# Side-chain swaps in a minibinder against ribosomal protein uL6

The binder covered a patch of strands and neighbouring loops on its target, bacterial large ribosomal subunit protein uL6. This surface mixed small nonpolar side chains with polar groups and lysines, and its loops included a glycine, a histidine and a proline.

Target sequence: MSRLGRKPIDLPEKVKVNINGQAVSAEGPAGKHSVTLHPEISAKVEEGKRVVVTAKGTSQQQKALWGTWRSHVANLLEGVSKGYEKTLEISGVGYNAKIQGDKLTMVLGFSHPVDMQVPKGLAVACPSATSITVKGVDKQLVGEFSAQIRAKRPAEPYNLKGIKYKDEVVRRKAGKTFVTGAT

Starting binder, 94 residues: SEGELREILQQITAYVAFLKEKGIEGKEAFAKFKHYLDVQEELIMQLVEEHGEERFFEVLEEKMRRRGLTEEDVRRVRELIERFIRRVREERAQ

Modelled complex:
Amino acid sequence: MSRLGRKPIDLPEKVKVNINGQAVSAEGPAGKHSVTLHPEISAKVEEGKRVVVTAKGTSQQQKALWGTWRSHVANLLEGVSKGYEKTLEISGVGYNAKIQGDKLTMVLGFSHPVDMQVPKGLAVACPSATSITVKGVDKQLVGEFSAQIRAKRPAEPYNLKGIKYKDEVVRRKAGKTFVTGAT
Amino acid sequence: SEGELREILQQITAYVAFLKEKGIEGKEAFAKFKHYLDVQEELIMQLVEEHGEERFFEVLEEKMRRRGLTEEDVRRVRELIERFIRRVREERAQ
Repeated sequence: MSRLGRKPIDLPEKVKVNINGQAVSAEGPAGKHSVTLHPEISAKVEEGKRVVVTAKGTSQQQKALWGTWRSHVANLLEGVSKGYEKTLEISGVGYNAKIQGDKLTMVLGFSHPVDMQVPKGLAVACPSATSITVKGVDKQLVGEFSAQIRAKRPAEPYNLKGIKYKDEVVRRKAGKTFVTGAT
Repeated sequence: SEGELREILQQITAYVAFLKEKGIEGKEAFAKFKHYLDVQEELIMQLVEEHGEERFFEVLEEKMRRRGLTEEDVRRVRELIERFIRRVREERAQ
């Protein structure tokens, strides 16, 4: 049950927030980031300790909008405090990845490597040839780029070859073959 | 294993053919292929140590010729990979 101003967001340690009109800017140990609030949403800093997000009314649409933008502001604060991270794992003989500067190169069993430009605001690393980490202060950007990486070759159900999230469960399907026309 | 060796060398051969089909030549082709080897470093070195250089290049050259690559292509690719193997071994000895 969301009500206006009933769920303040505590400021994380060492995070400073500045609100100028619809612009909410935050700075913390992991970096700086900002969002622009929906016109019907406002935010203010209370007692230098918390951020309160409010909507202009109490309609069902405005309650939904409030919940969405409270989450966006909370994600902003967490992002600049601790940052966001996704880990991807690569399976398959000869499937490997390497990062060089802002270019991620993956060999995924195609006739050529797959190159991806790392967006500004993300830090991508390969702790091993089969592991990719995507870090940043922007939860959406981290998620979107990680999804784009996985989409280059999603892990297949019955051979598990490809890219999956570290915590993703890929169900193995017995009996499925790629040569079904032999009958 | 022999199956892994042949699979990986087929992939290397396919990339050489890809670069040639795209008209990528000279310094650009060299740089792209060198980067590909760097991505595949651990795997290439594992196969070379497991099977030996002689067998590695025997299979590689067989696959390149079957793919229709020229003897010039075969010679250049072999030289590049030999230099790569030497460089990696020197780096690991430090």

The binder's first helix ran past the target loops bearing Val93, His112 and Pro113, while its second lay across the strands bearing Asn96, Lys98, Thr105 and Val107. Every structure and every effect on binding below is a prediction model's estimate, plausible but never measured. Each variant was made from the baseline, the best design up to that point, and compared with it.

## 1. F18Y

With F18Y, in the first helix, computed binding went up. The binder's Phe18 had rested against target His112, and Tyr18 did the same. The swap kept the aromatic ring and added a hydroxyl, which may suit this polar loop, although no new hydrogen bond appeared to explain the gain. Tyr18 was carried forward.

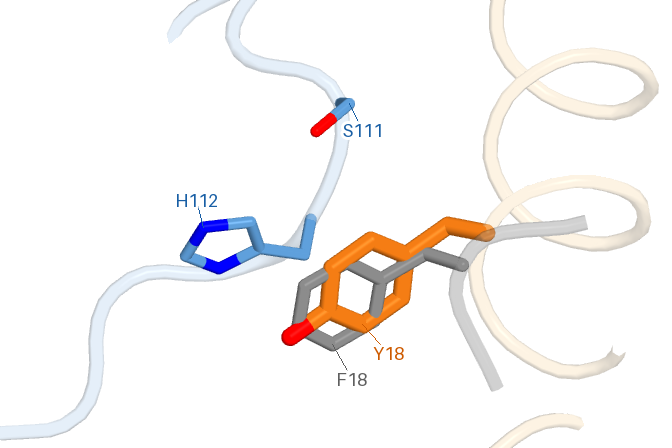
F18Y beside target Ser111 and His112, with the old side chain in gray, the new one in orange and target residues in blue. Each close-up shows one of several predicted models, with close polar atoms joined by dashes; some don't hold up in repeat predictions, and the text doesn't count them.

## 2. V39T

V39T, in the second helix, made the design far less likely to bind, by the model. The binder's Val39 had nestled among target Asn96, Ala97, Lys98, Thr105 and Val107, whereas the variant could not be placed reliably. Threonine has nearly the shape of valine, so the likely cost was burying a hydroxyl where a methyl group had been. Val39 stayed.

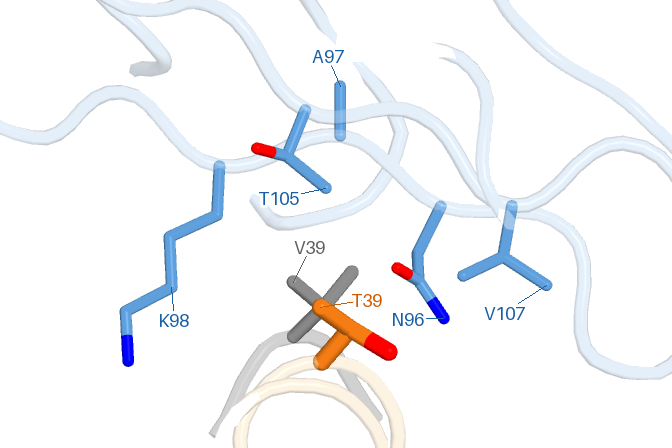
V39T with target Asn96, Ala97, Lys98, Thr105 and Val107.

## 3. Q11T

After the first-helix swap Q11T, the modelled interaction got much weaker. The binder's Gln11 had formed a hydrogen bond to the backbone of target Val93, and with threonine the model found no convincing arrangement of the complex. Threonine is also polar, but was probably too short to span that gap. The baseline kept Gln11.

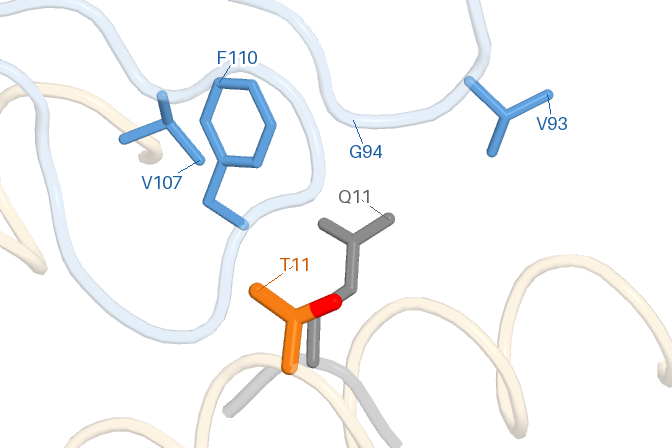
Q11T near target Val93, Gly94, Val107 and Phe110.

## 4. A14T

A14T left computed binding about where it was. On the binder's first helix, Ala14 had only grazed target Ser111, and the larger threonine made fuller contact with it. There was evidently room for a little more bulk beside this loop, but filling it brought no clear benefit, and the swap was not kept.

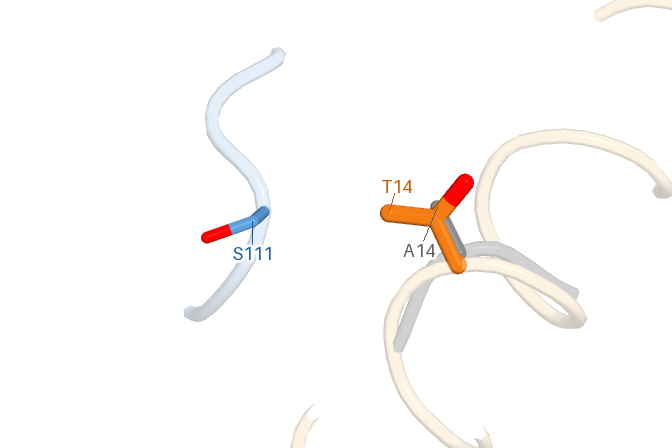
A14T next to target Ser111.

## 5. E7R

The charge reversal E7R sent computed binding sharply down. Glu7, in the binder's first helix, had leaned on target Val93 and formed a salt bridge with target Lys161. The arginine variant had no trustworthy placement, presumably because an attraction to that lysine had become a repulsion between positive charges. Glu7 was retained.

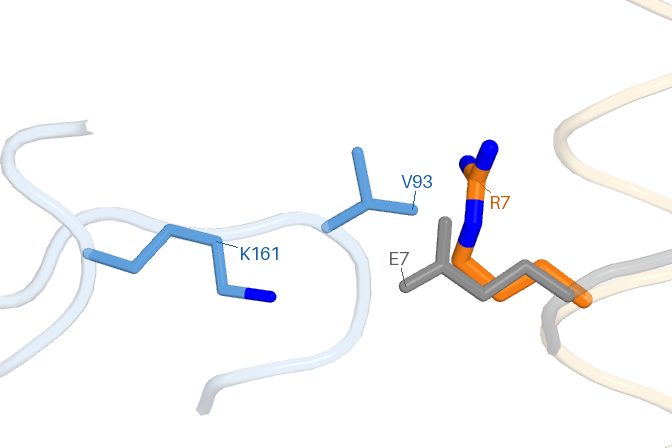
E7R with target Val93 and Lys161.

## 6. Q40Y

By the model, Q40Y was far less likely to bind. From the second helix, the binder's Gln40 had hydrogen-bonded to the backbone of target Gly94 and to Asn96, while lying against Asn96 and Val107. The variant did not settle into a dependable position. A bulky, rigid tyrosine probably could not reproduce the amide's paired donor and acceptor in that space, and it was dropped.

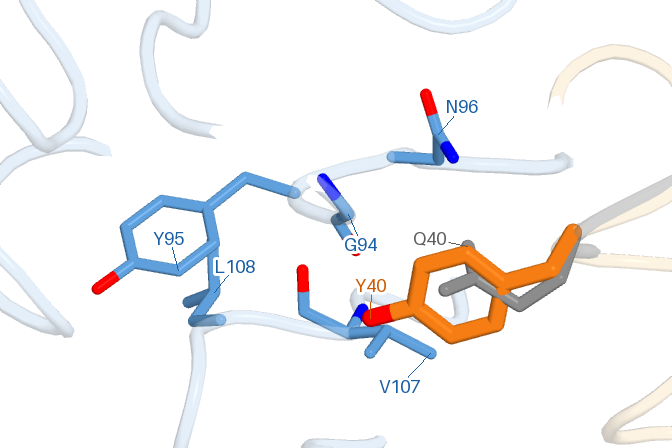
The Q40Y variant laid onto the earlier design's pose, with target Gly94, Tyr95, Asn96, Val107 and Leu108.

## 7. D38I

D38I weakened the modelled interaction. Both Asp38 and its replacement, on the binder's second helix, lay against target Lys98, so the contacts alone did not explain the drop. Losing a negative charge near the lysine was one possible cause, and isoleucine's branching close to the backbone, which is less comfortable in a helix, was another. Asp38 remained.

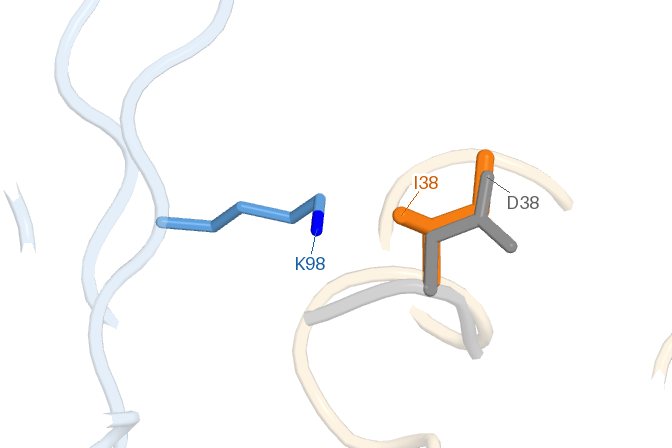
D38I beside target Lys98.

## 8. I8F

I8F strengthened the modelled interaction. In the binder's first helix, Ile8 had sat against target Val93, whereas Phe8 only brushed Val93 and Gly94. Elsewhere, binder Gln40 gained contact with target Gly94 and binder Glu42 with target Ala129, while binder Tyr36 lost touch with target Pro113. The larger ring may therefore have helped by adjusting how the helices sat, more than through its own contacts. The baseline became I8F/F18Y.

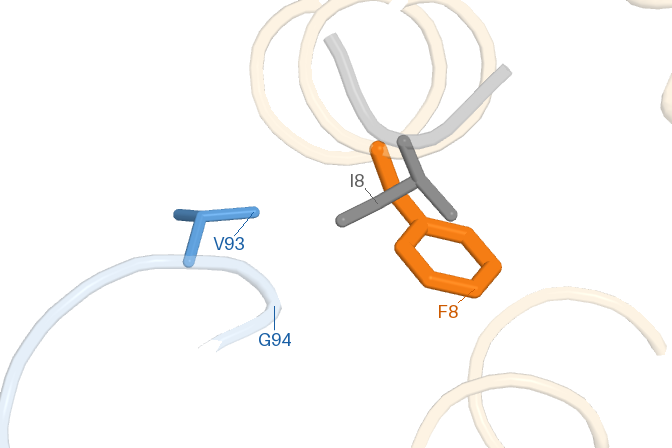
I8F alongside target Val93 and Gly94.

## 9. H35A

With H35A, computed binding fell steeply. His35, on the binder's second helix, had made hydrogen bonds to target Gln100 and Thr105 and had also rested on that threonine. Alanine offers neither a ring nor polar side-chain atoms, which likely explained why the model could no longer position the binder with any certainty. His35 was kept.

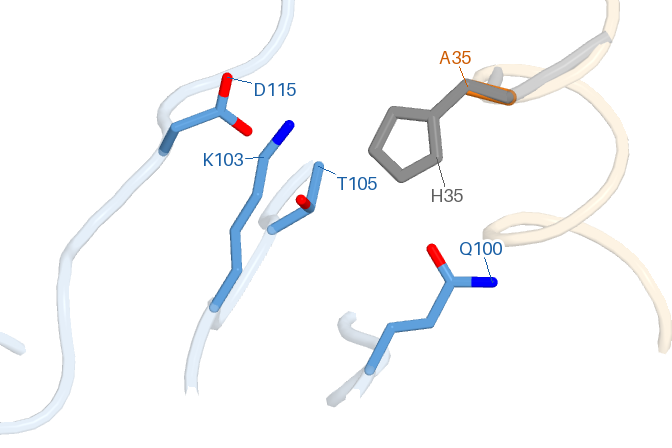
The H35A variant superimposed on the earlier design's pose, with target Gln100, Lys103, Thr105 and Asp115.

## 10. F30T

The F30T variant was about as likely to bind as the baseline, by the model. Neither phenylalanine nor threonine at this second-helix position kept up any contact with the target, which may be why so large a change in size and polarity mattered so little. The baseline stayed as it was.

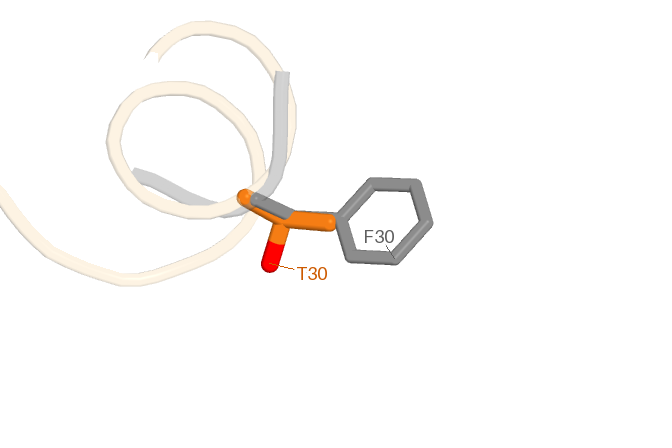
F30T, with no target residue near enough to be drawn.

## 11. Y18Q

Y18Q made the modelled interaction far weaker. In the baseline, the binder's Tyr18 lay against both Ser111 and His112 of the target, but the glutamine variant gave no reliable complex. Since phenylalanine had also supported contact with His112, the broad aromatic face seemed to be the main requirement, and polarity without a ring was no substitute. Tyr18 stayed.

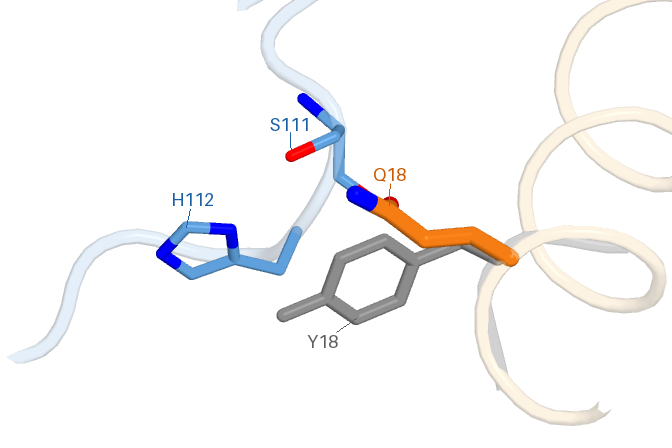
The Y18Q variant overlaid on the earlier design's pose, beside target Ser111 and His112.

## 12. Y15M

Following Y15M, the design was much less likely to bind, by the model. Tyr15, a helical turn from Tyr18 on the binder, had pressed against target His112 and Pro113. With methionine, the binder's placement became uncertain. Aromatic rings fit well against histidine and proline, and a flexible chain probably could not supply the same flat surface. The swap was set aside.

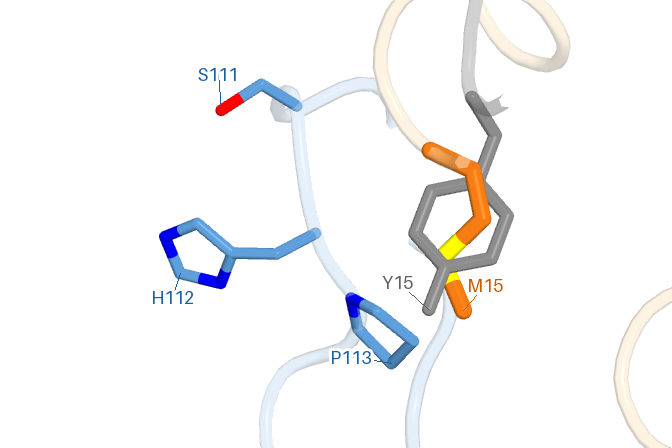
Y15M with target Ser111, His112 and Pro113.

## 13. Q11A

Q11A lowered computed binding by a wide margin. The hydrogen bond from binder Gln11 to the target's Val93 backbone disappeared, and Ala11 made no lasting contact. Binder Glu7, Tyr18 and Glu42 also lost their contacts with target Val93, Ser111 and Ala129, respectively. Together with Q11T, this suggested that glutamine's long reach helped hold the wider interface in register. Gln11 remained in place.

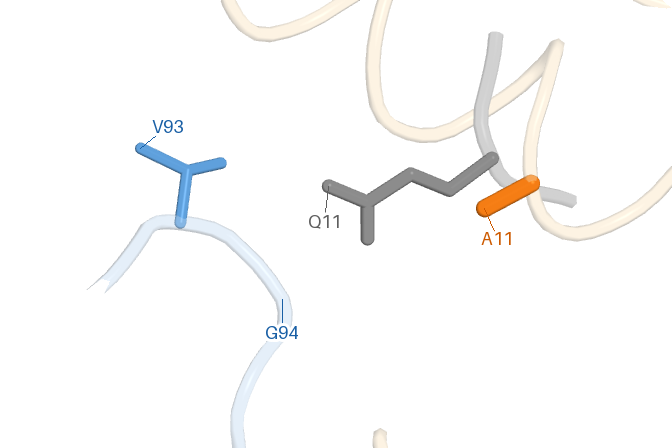
Q11A near target Val93 and Gly94.

## 14. D38L

With D38L, the modelled interaction was essentially unchanged. The binder's Leu38 lay against target Lys98, just as aspartate had. Leucine removed the negative charge without the penalty seen for isoleucine, so side-chain shape or helix preference looked a better explanation for the D38I result than charge alone. The baseline kept Asp38.

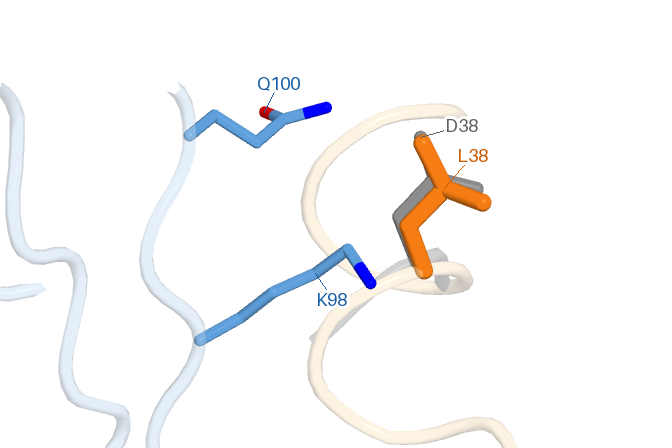
D38L with target Lys98 and Gln100.

## 15. E42L

E42L brought a large fall in computed binding. Glu42, on the binder's second helix, had rested against target Ala129, which leucine only skimmed. That small change in contact did not account well for the size of the effect, though a long, charged side chain may suit this spot better than a branched, nonpolar one. Glu42 was retained.

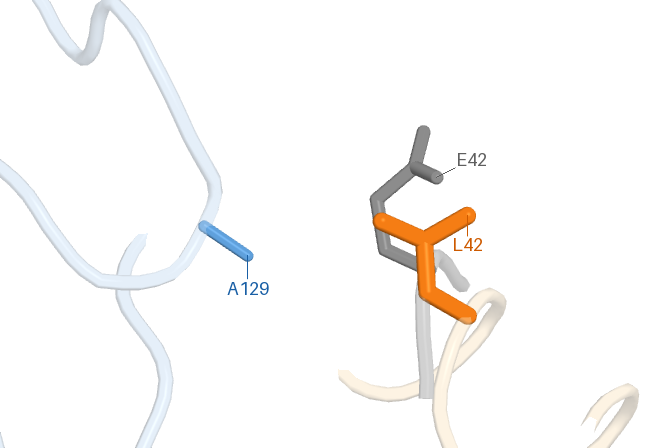
E42L next to target Ala129.

## 16. V39I

For V39I, computed binding held roughly steady. The binder's Ile39 kept valine's contacts with target Asn96, Ala97, Thr105 and Val107, and reached Lys98, which valine did not in this baseline. However, binder His35 lost its hydrogen bond to target Gln100, and binder Gln40 and Glu42 lost contact with target Val107 and Ala129, respectively. The site seemed to accept an extra carbon far more readily than threonine's hydroxyl. Val39 stayed.

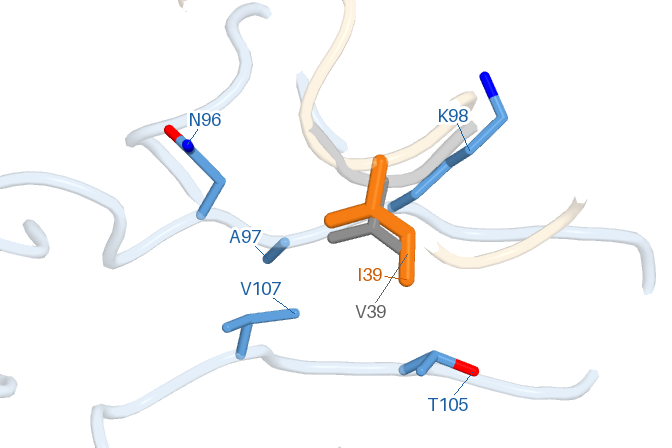
V39I among target Asn96, Ala97, Lys98, Thr105 and Val107.

## 17. Q40S

Q40S left the design far less likely to bind, by the model. The binder's Gln40 had hydrogen-bonded to the target's Gly94 backbone and Asn96, and had fitted against Gly94 and Val107. No credible bound arrangement emerged with serine, which was probably too short to bridge these partners. As tyrosine had also fared badly, the position appeared to need glutamine's particular length and amide. Gln40 was kept.

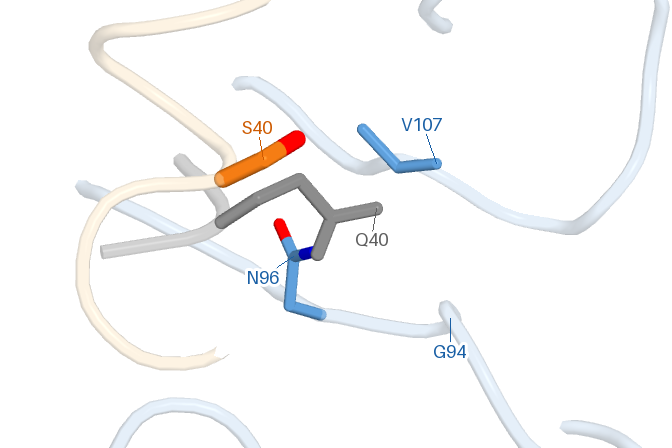
Q40S with target Gly94, Asn96 and Val107.

## 18. L43S

L43S made the design more likely to bind, by the model. On the binder's second helix, Leu43 had made only glancing contact with target Gly94 and Asn96, whereas Ser43 formed a hydrogen bond to Asn96. Binder Phe8 also settled against target Gly94, while binder Gln40 lost its close fit there but kept the hydrogen bond. A small polar group apparently suited the asparagine better than a loosely placed nonpolar one. Ser43 was carried forward.

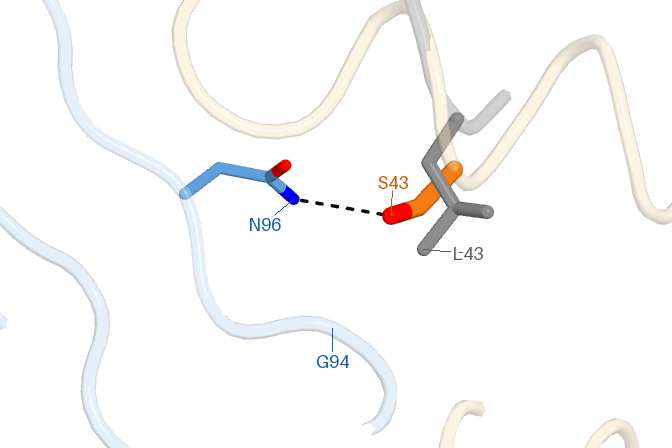
L43S beside target Gly94 and Asn96.

## The resulting design

The best design overall was I8F/F18Y/L43S. Its modelled interaction was far stronger than that of the starting binder, and its interface was predicted with confidence.

Final sequence: SEGELREFLQQITAYVAYLKEKGIEGKEAFAKFKHYLDVQEESIMQLVEEHGEERFFEVLEEKMRRRGLTEEDVRRVRELIERFIRRVREERAQ

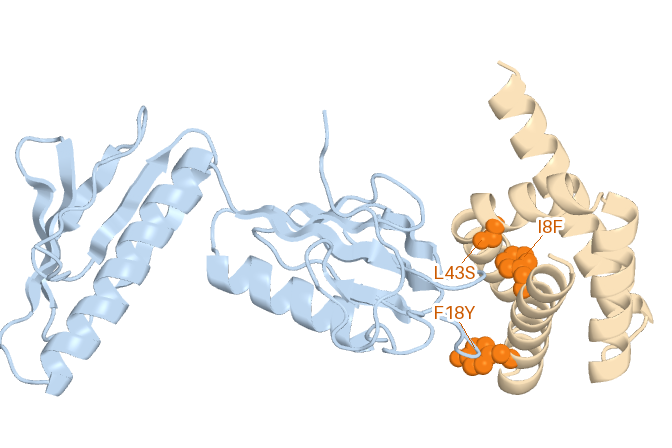
The whole final complex, with the target in pale blue, the binder in pale orange and the side chains changed by I8F/F18Y/L43S as orange spheres.

## What this target wants from a binder

The predictions favored a nonpolar contact on the strands, surrounded by well-placed polar groups. Binder position 39 took valine or isoleucine against the target surface around Thr105 and Val107. Binder Gln11 and Gln40 reached the target backbone at Val93 and Gly94, binder Gln40 and Ser43 shared target Asn96, and binder His35 hydrogen-bonded to target Thr105.

Along the loops, the model preferred tyrosines at binder positions 15 and 18 against target Ser111 to Pro113, and phenylalanine at position 8 beside target Gly94. It also favored glutamates at positions 7 and 42, facing target Lys161 and Ala129. Binder positions 14 and 30 tolerated threonine, and position 38 tolerated leucine but not isoleucine.

The swaps to avoid, by these predictions, were those that shortened the hydrogen-bonding side chains at 11, 35 or 40, put a bulky ring at 40, or removed the rings at 15 or 18. A hydroxyl at 39, a positive charge at 7 and leucine at 42 were also very costly to computed binding.